The target is a TonB C-terminal domain-containing protein from the Klebsiella/Raoultella group.

Target sequence: MKIPIILLAVALAGCSARPVNTIKFPDRAYQYGVYGTVHVQYDVSNDGRIENIVVNDDDEGFFTKQIVNDMKHWRLEKGHPKKAQKLIVAFERDRVRAKGGFLEN

Starting nanobody, numbered sequentially along its chain: QVQLVESGGGLVQAGGSLRLSCTASGYTFGINRMAWYRQAPGKERELVAAIARSGFALYADSVKGRFTISRDNTKNTVSLQMDSLKPEDTAVYYCNAKQDDFSLLVTYRFWGQGTQVTVSS

A model of the two together, with the target as the first chain:
């Protein structure tokens, strides 16, 4: 008995959801109890992707790599490009929060 | 509003030690990072050491093994123990604090007025 490829493809597509736009608390910062607020500037491309990410106020660099890597996976509505968008990300003891941007944490 | 007051600078011979202290006063909730910077004449200000509220500390390569940063979260005091001092350590040392207000999602930075450290050869 063989399962039709069409049925398997439909099942996989039916279970697929778009990625949630999140930023994880970096493991090393969490382990060392490093908390703080950073400021992110970015662009949104016409295909809904995040580009030109600049992270400020990350004095020791605990948050920048995590933010850049996570935001590269963000997916926004196509056809609405934006420049110089701002996001404020707070890494608190028990959570990551943001003001501005498209964070869905 | 936070005010930072440094103390402990002075003149010391090479190989000697000094201990800098800085006390934060005012509304001190949310000071998640304290640091010492220094600026020698004709040079840019540089980070010397930083310490998180947890006590985790990082150092500039030029001072590792000679300087120790510590903080007392109850007194909101940061200290810099400087051992094996060299003439190259001569600078004005500045206390710095980063305060986070997570309810408003804002960050504030404060600087002390500086304290002179002079290391004679």

All structures and outcomes here are computed predictions, and none has been tested experimentally.

The first mutant, F102Y in the binder's CDR3, left predicted binding essentially unchanged. Phenylalanine had rested against target G36, A90 and E92, with its backbone hydrogen-bonded to R97. Tyrosine kept most of this and added hydrogen bonds to the target backbone at G36 and F91, without evident benefit. The starting design remained the incumbent.

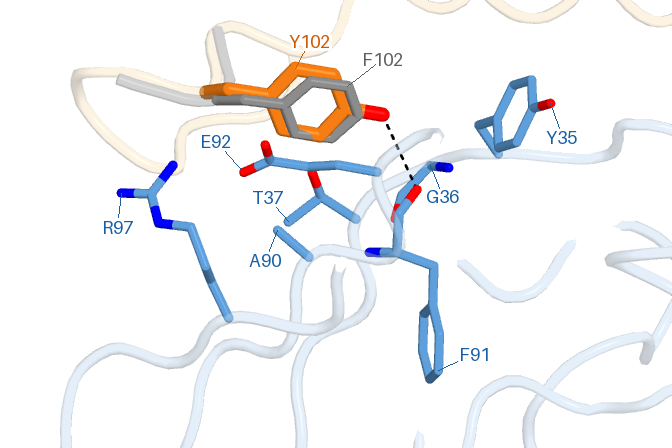
F102Y near target G36, A90, F91 and E92, with the old side chain gray, the new one orange and target residues blue. Dashes in these pictures mark polar contacts in a single prediction; only those that persist from model to model count as bonds in the text.

D100L/F102Y was strongly disfavored by the calculation, which could not place the mutant reliably. Since F102Y alone was harmless, suspicion fell on D100L. This CDR3 aspartate had hydrogen-bonded to both the backbone and side chain of target T37, which a leucine side chain cannot do.

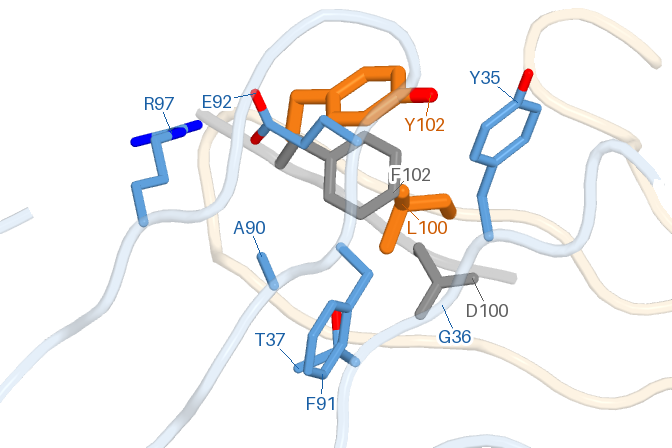
D100L/F102Y beside target G36, T37, A90 and E92.

L58I, in CDR2, was predicted to be harmless but no help, and was not kept. Isoleucine lay against target E60 and F62 just as leucine had. Meanwhile, binder R33 traded its salt bridge with target D59 for one with D58, suggesting that this acidic loop offers alternative partners.

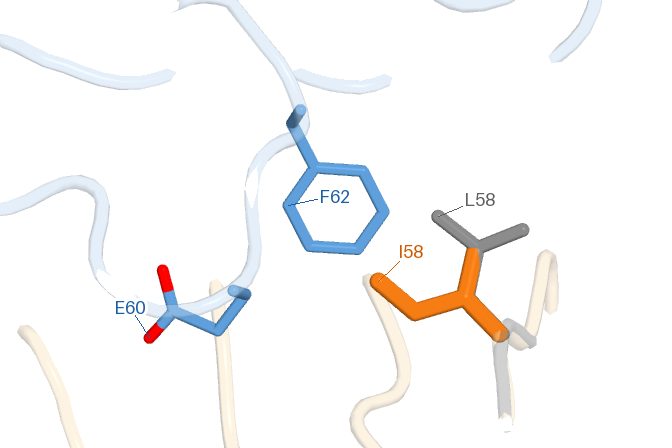
L58I with target E60 and F62, the old binder laid onto the new pose.

With S54Y/F102M, predicted binding was again about the same, and the incumbent stayed. In CDR2, tyrosine gave up the serine's hydrogen bonds to the backbone of target Y32 and G33 and leaned on Y35 instead. Methionine still reached target G36 and E92, while binder T107 gained hydrogen bonds to target T37 and H39. Gains and losses may have cancelled.

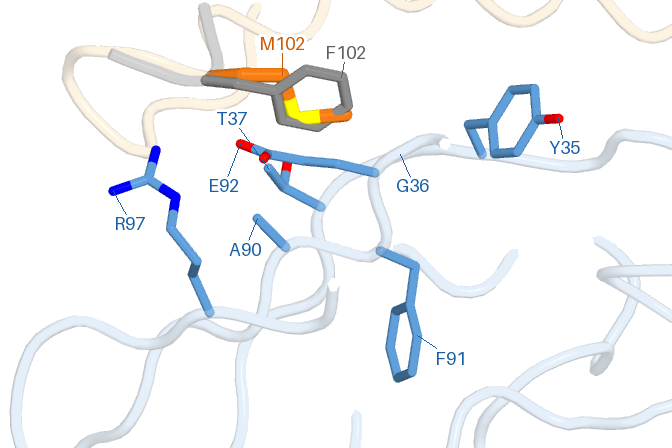
F102M with target G36, A90, E92 and R97.

A50L/F102I made no appreciable difference to the calculation and was also set aside. In CDR2, alanine had only grazed target E60, whereas leucine packed against D59, and binder R33 lost its salt bridge to target E60. Isoleucine retained the contact with target E92 and the backbone bond to R97, a further sign that position 102 did not need a ring.

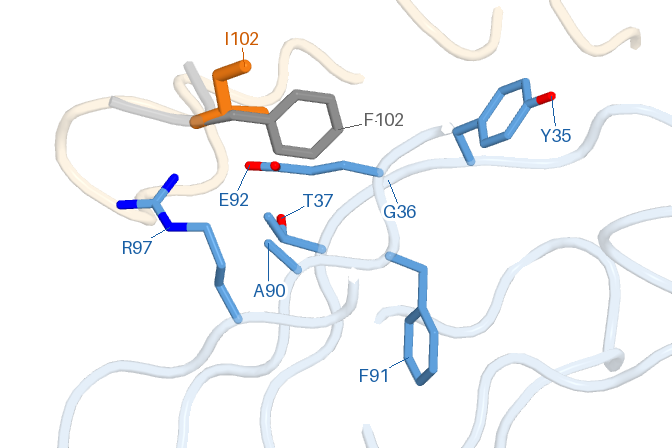
F102I with target G36, A90, E92 and R97.

F102E improved predicted binding and became the incumbent. Glutamate kept the backbone bond to target R97 and the packing on E92, but left G36 and A90 and brought its negative charge close to that of E92. Binder D100 now packed on target T37, holding its backbone but no longer bonding to its side chain. These contacts did not explain the gain, as neighboring acids would ordinarily repel.

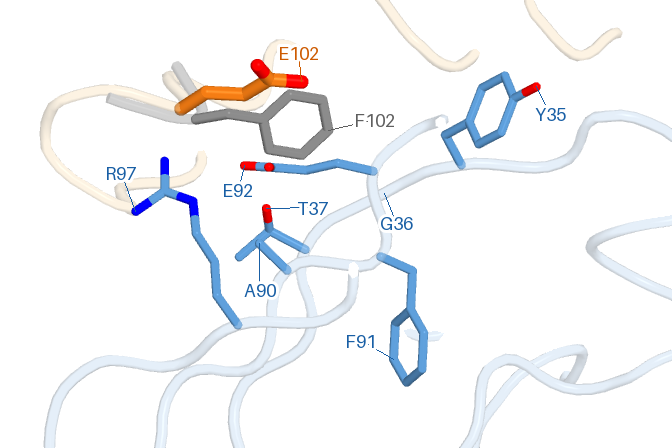
F102E with target G36, A90, E92 and R97.

F56T, in CDR2, was predicted to be harmful. Phenylalanine had packed against the target aromatics Y32 and F62. Threonine touched Y32 and V34 and hydrogen-bonded to the Y32 backbone, but lost F62. The pose shifted, and binder S54 lost its bond to target G33. A small polar residue was probably a poor cover for this hydrophobic patch.

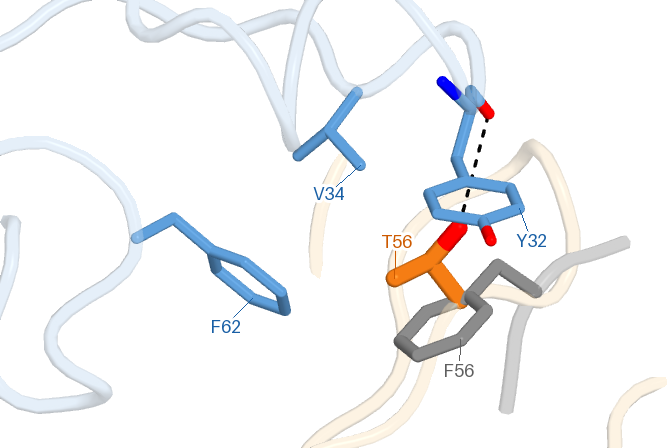
F56T with target Y32, V34 and F62.

Predicted binding fell sharply with S54N, and no dependable pose emerged. Serine had sat against target G33, bonding to the backbone there and at Y32. Asparagine may have been unable to reproduce that geometry. Bulk alone was an unlikely cause, since tyrosine had been tolerated here alongside F102M.

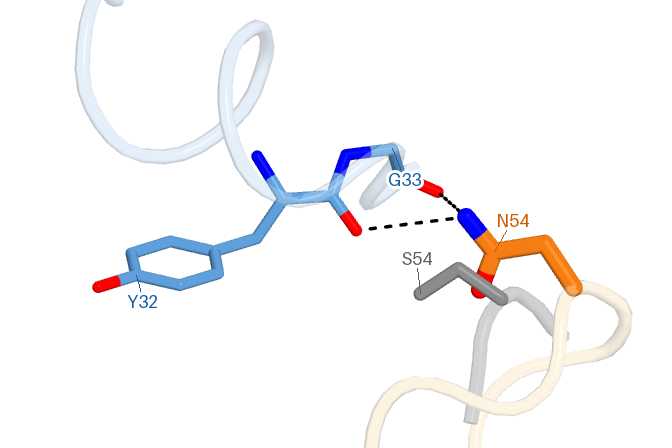
S54N beside target Y32 and G33.

The calculation heavily disfavored F56L/E102K, leaving its binding mode uncertain. The mutant removed the ring that met target Y32 and F62 and reversed the charge next to target E92 and R97. Either change could have been responsible, but offering E92 an opposite charge did not rescue the pair.

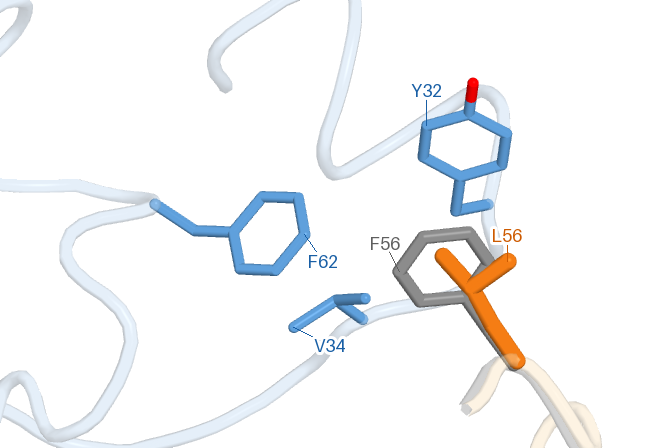
F56L with target Y32, V34 and F62, the mutant laid onto the earlier design's pose.

S54M/K98N was likewise predicted to be very harmful and yielded no trustworthy complex. Methionine lacked the serine hydroxyl suited to the target backbone at Y32 and G33. In CDR3, asparagine was shorter than the lysine that had reached the backbone of target T37 and D57, and was uncharged. The two effects could not be separated.

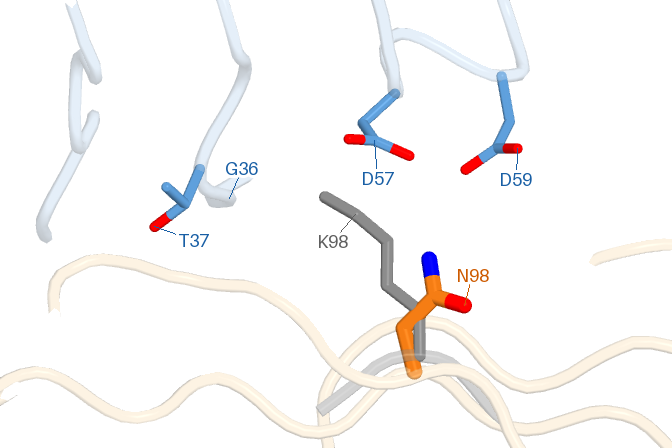
K98N with target T37, D57 and D59, the mutant laid onto the earlier design's pose.

L104E/L105W, in CDR3, was favored by the calculation and joined F102E in the incumbent. L105 had touched target A98 and K99, and tryptophan extended this to I88, A90 and R97. At 104, a marginal contact with target K99 gave way to no lasting contact. The broad indole ring spreading across the target's strands was the likelier source of the gain, though neither change was tried alone.

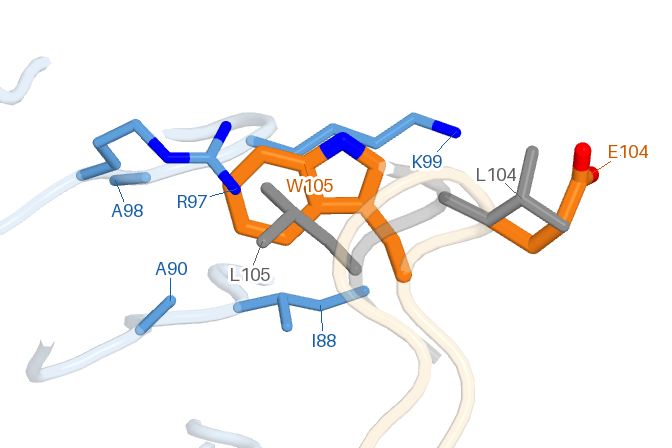
L104E/L105W with target I88, A90, R97, A98 and K99.

G30N/A52Y was predicted to be helpful, and both changes were carried forward. In CDR2, alanine had only brushed target G33 and V34. Tyrosine packed against V34 and E60 and hydrogen-bonded to E60, plausibly filling unused space with a ring and a hydroxyl suited to that mixed surface. Binder L58 lost target F62, while binder T107 gained target D57. Position 30, in CDR1, made no steady contact before or after, although an indirect contribution remained possible.

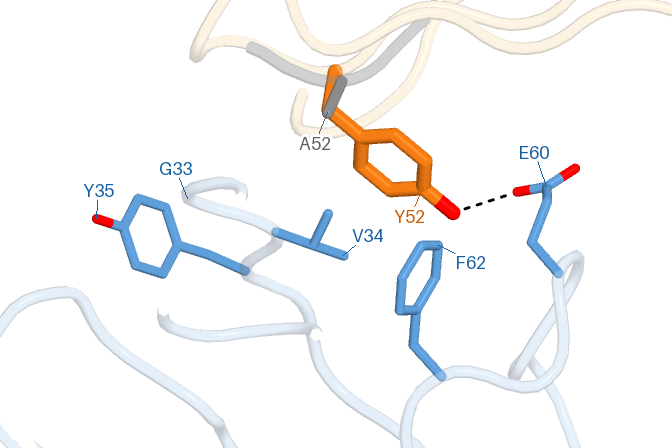
A52Y with target G33, V34 and E60.

Y52H/R109K greatly reduced predicted binding. Histidine kept the contact with target V34 and the hydrogen bond to E60, but no longer packed on E60. In CDR3, arginine had formed salt bridges with target D57 and D59, whereas lysine held only D57. Binder K98 picked up target D59 but released the T37 backbone. Both changes looked conservative, yet together they apparently loosened the hold on the acidic loop.

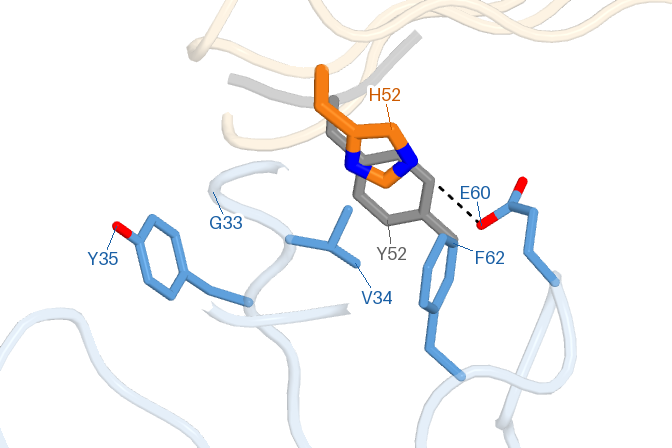
Y52H with target G33, V34 and E60.

Predicted binding was effectively unchanged by L58I/T107I, so the incumbent stood. I58 added target F62 to its contact with E60. In CDR3, I107 exchanged threonine's hydrogen bond to target H39 for packing on T37, while staying against D57. That hydrogen bond seemed dispensable, at least in this combination.

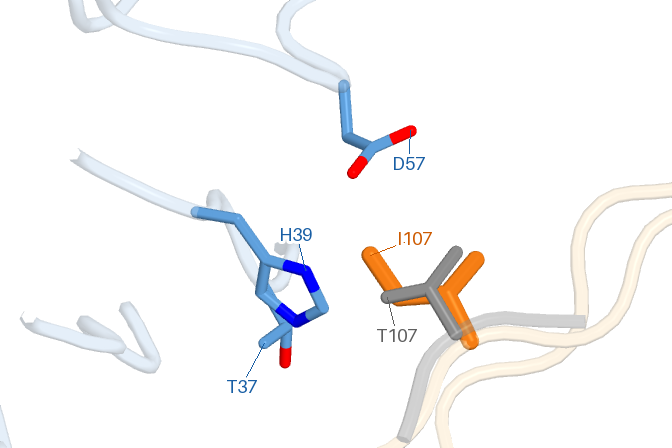
T107I with target T37, H39 and D57.

N32G/R33Y, in CDR1, was disfavored by a wide margin. Glycine lost the asparagine's contact with target Y35. Tyrosine still touched target E60 but could not replace the arginine's salt bridges to D59 and E60. The pose moved, and binder S54 and K98 lost their bonds to the target backbone at G33 and T37, respectively. The missing charge was a plausible cause, though a more flexible loop may have contributed.

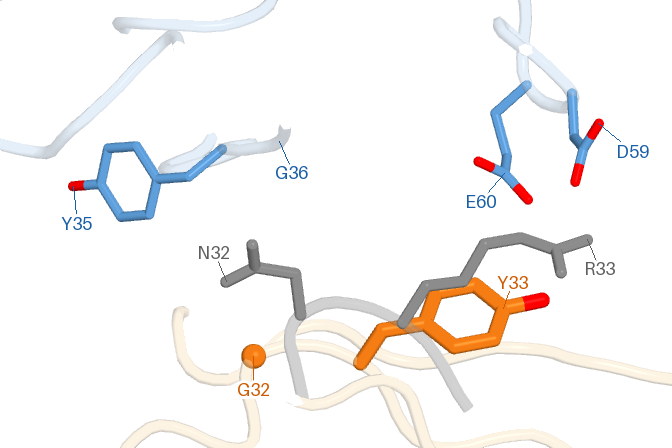
N32G/R33Y with target Y35, D59 and E60.

For F56L/R109E, the predicted harm was large. Leucine kept target Y32 and F62 but lost V34, which the phenylalanine reached in the incumbent. Glutamate made no steady contact where arginine had paired with target D57 and D59, and binder K98 lost its bonds to the target backbone at T37 and D57. Repulsion from the acidic loop was a likely factor, but F56L had also appeared in an earlier poor mutant and could not be cleared.

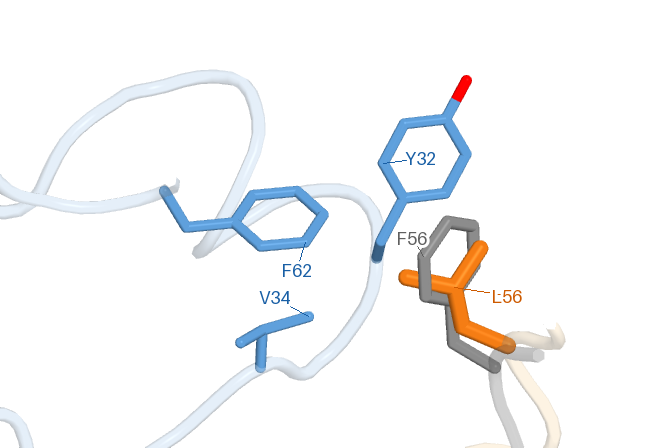
F56L with target Y32, V34 and F62.

The best design combined G30N/A52Y/F102E/L104E/L105W. It was strongly favored over the start, and its interface was predicted with confidence.

Final sequence: QVQLVESGGGLVQAGGSLRLSCTASGYTFNINRMAWYRQAPGKERELVAAIYRSGFALYADSVKGRFTISRDNTKNTVSLQMDSLKPEDTAVYYCNAKQDDESEWVTYRFWGQGTQVTVSS

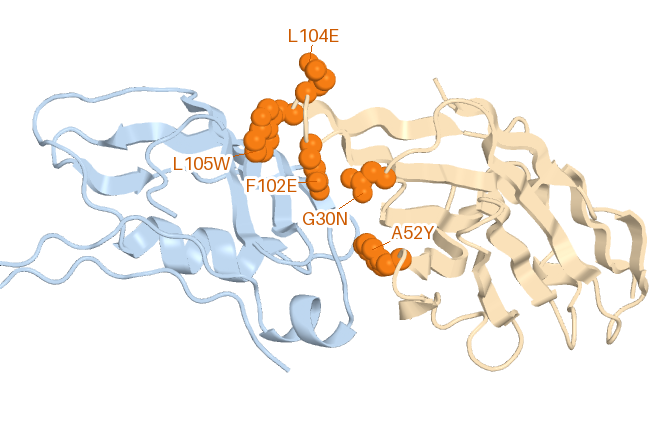
The final complex, with the target pale blue, the binder pale orange and side chains that differ from the start as orange spheres.

Overall, the predictions favored a binder that met the target's acidic D57, D59 and E60 with arginines at 33 and 109, and held the target backbone through K98, D100 and S54. They also favored large aromatics: F56 on target Y32, V34 and F62, Y52 between target V34 and E60, and W105 across target I88, A90 and R97 to K99. Position 102 accepted varied side chains while keeping its backbone bond to target R97, and did best with glutamate for reasons that stayed unclear. Isoleucine was tolerated at 58 and, alongside that change, at 107.

The clearest changes to avoid were asparagine at 54, threonine at 56 and probably leucine at 100. Every mutant that replaced R33, K98 or R109 also fared much worse in the calculation, always with a second change present, so the predictions supported keeping all three facing the acidic loop.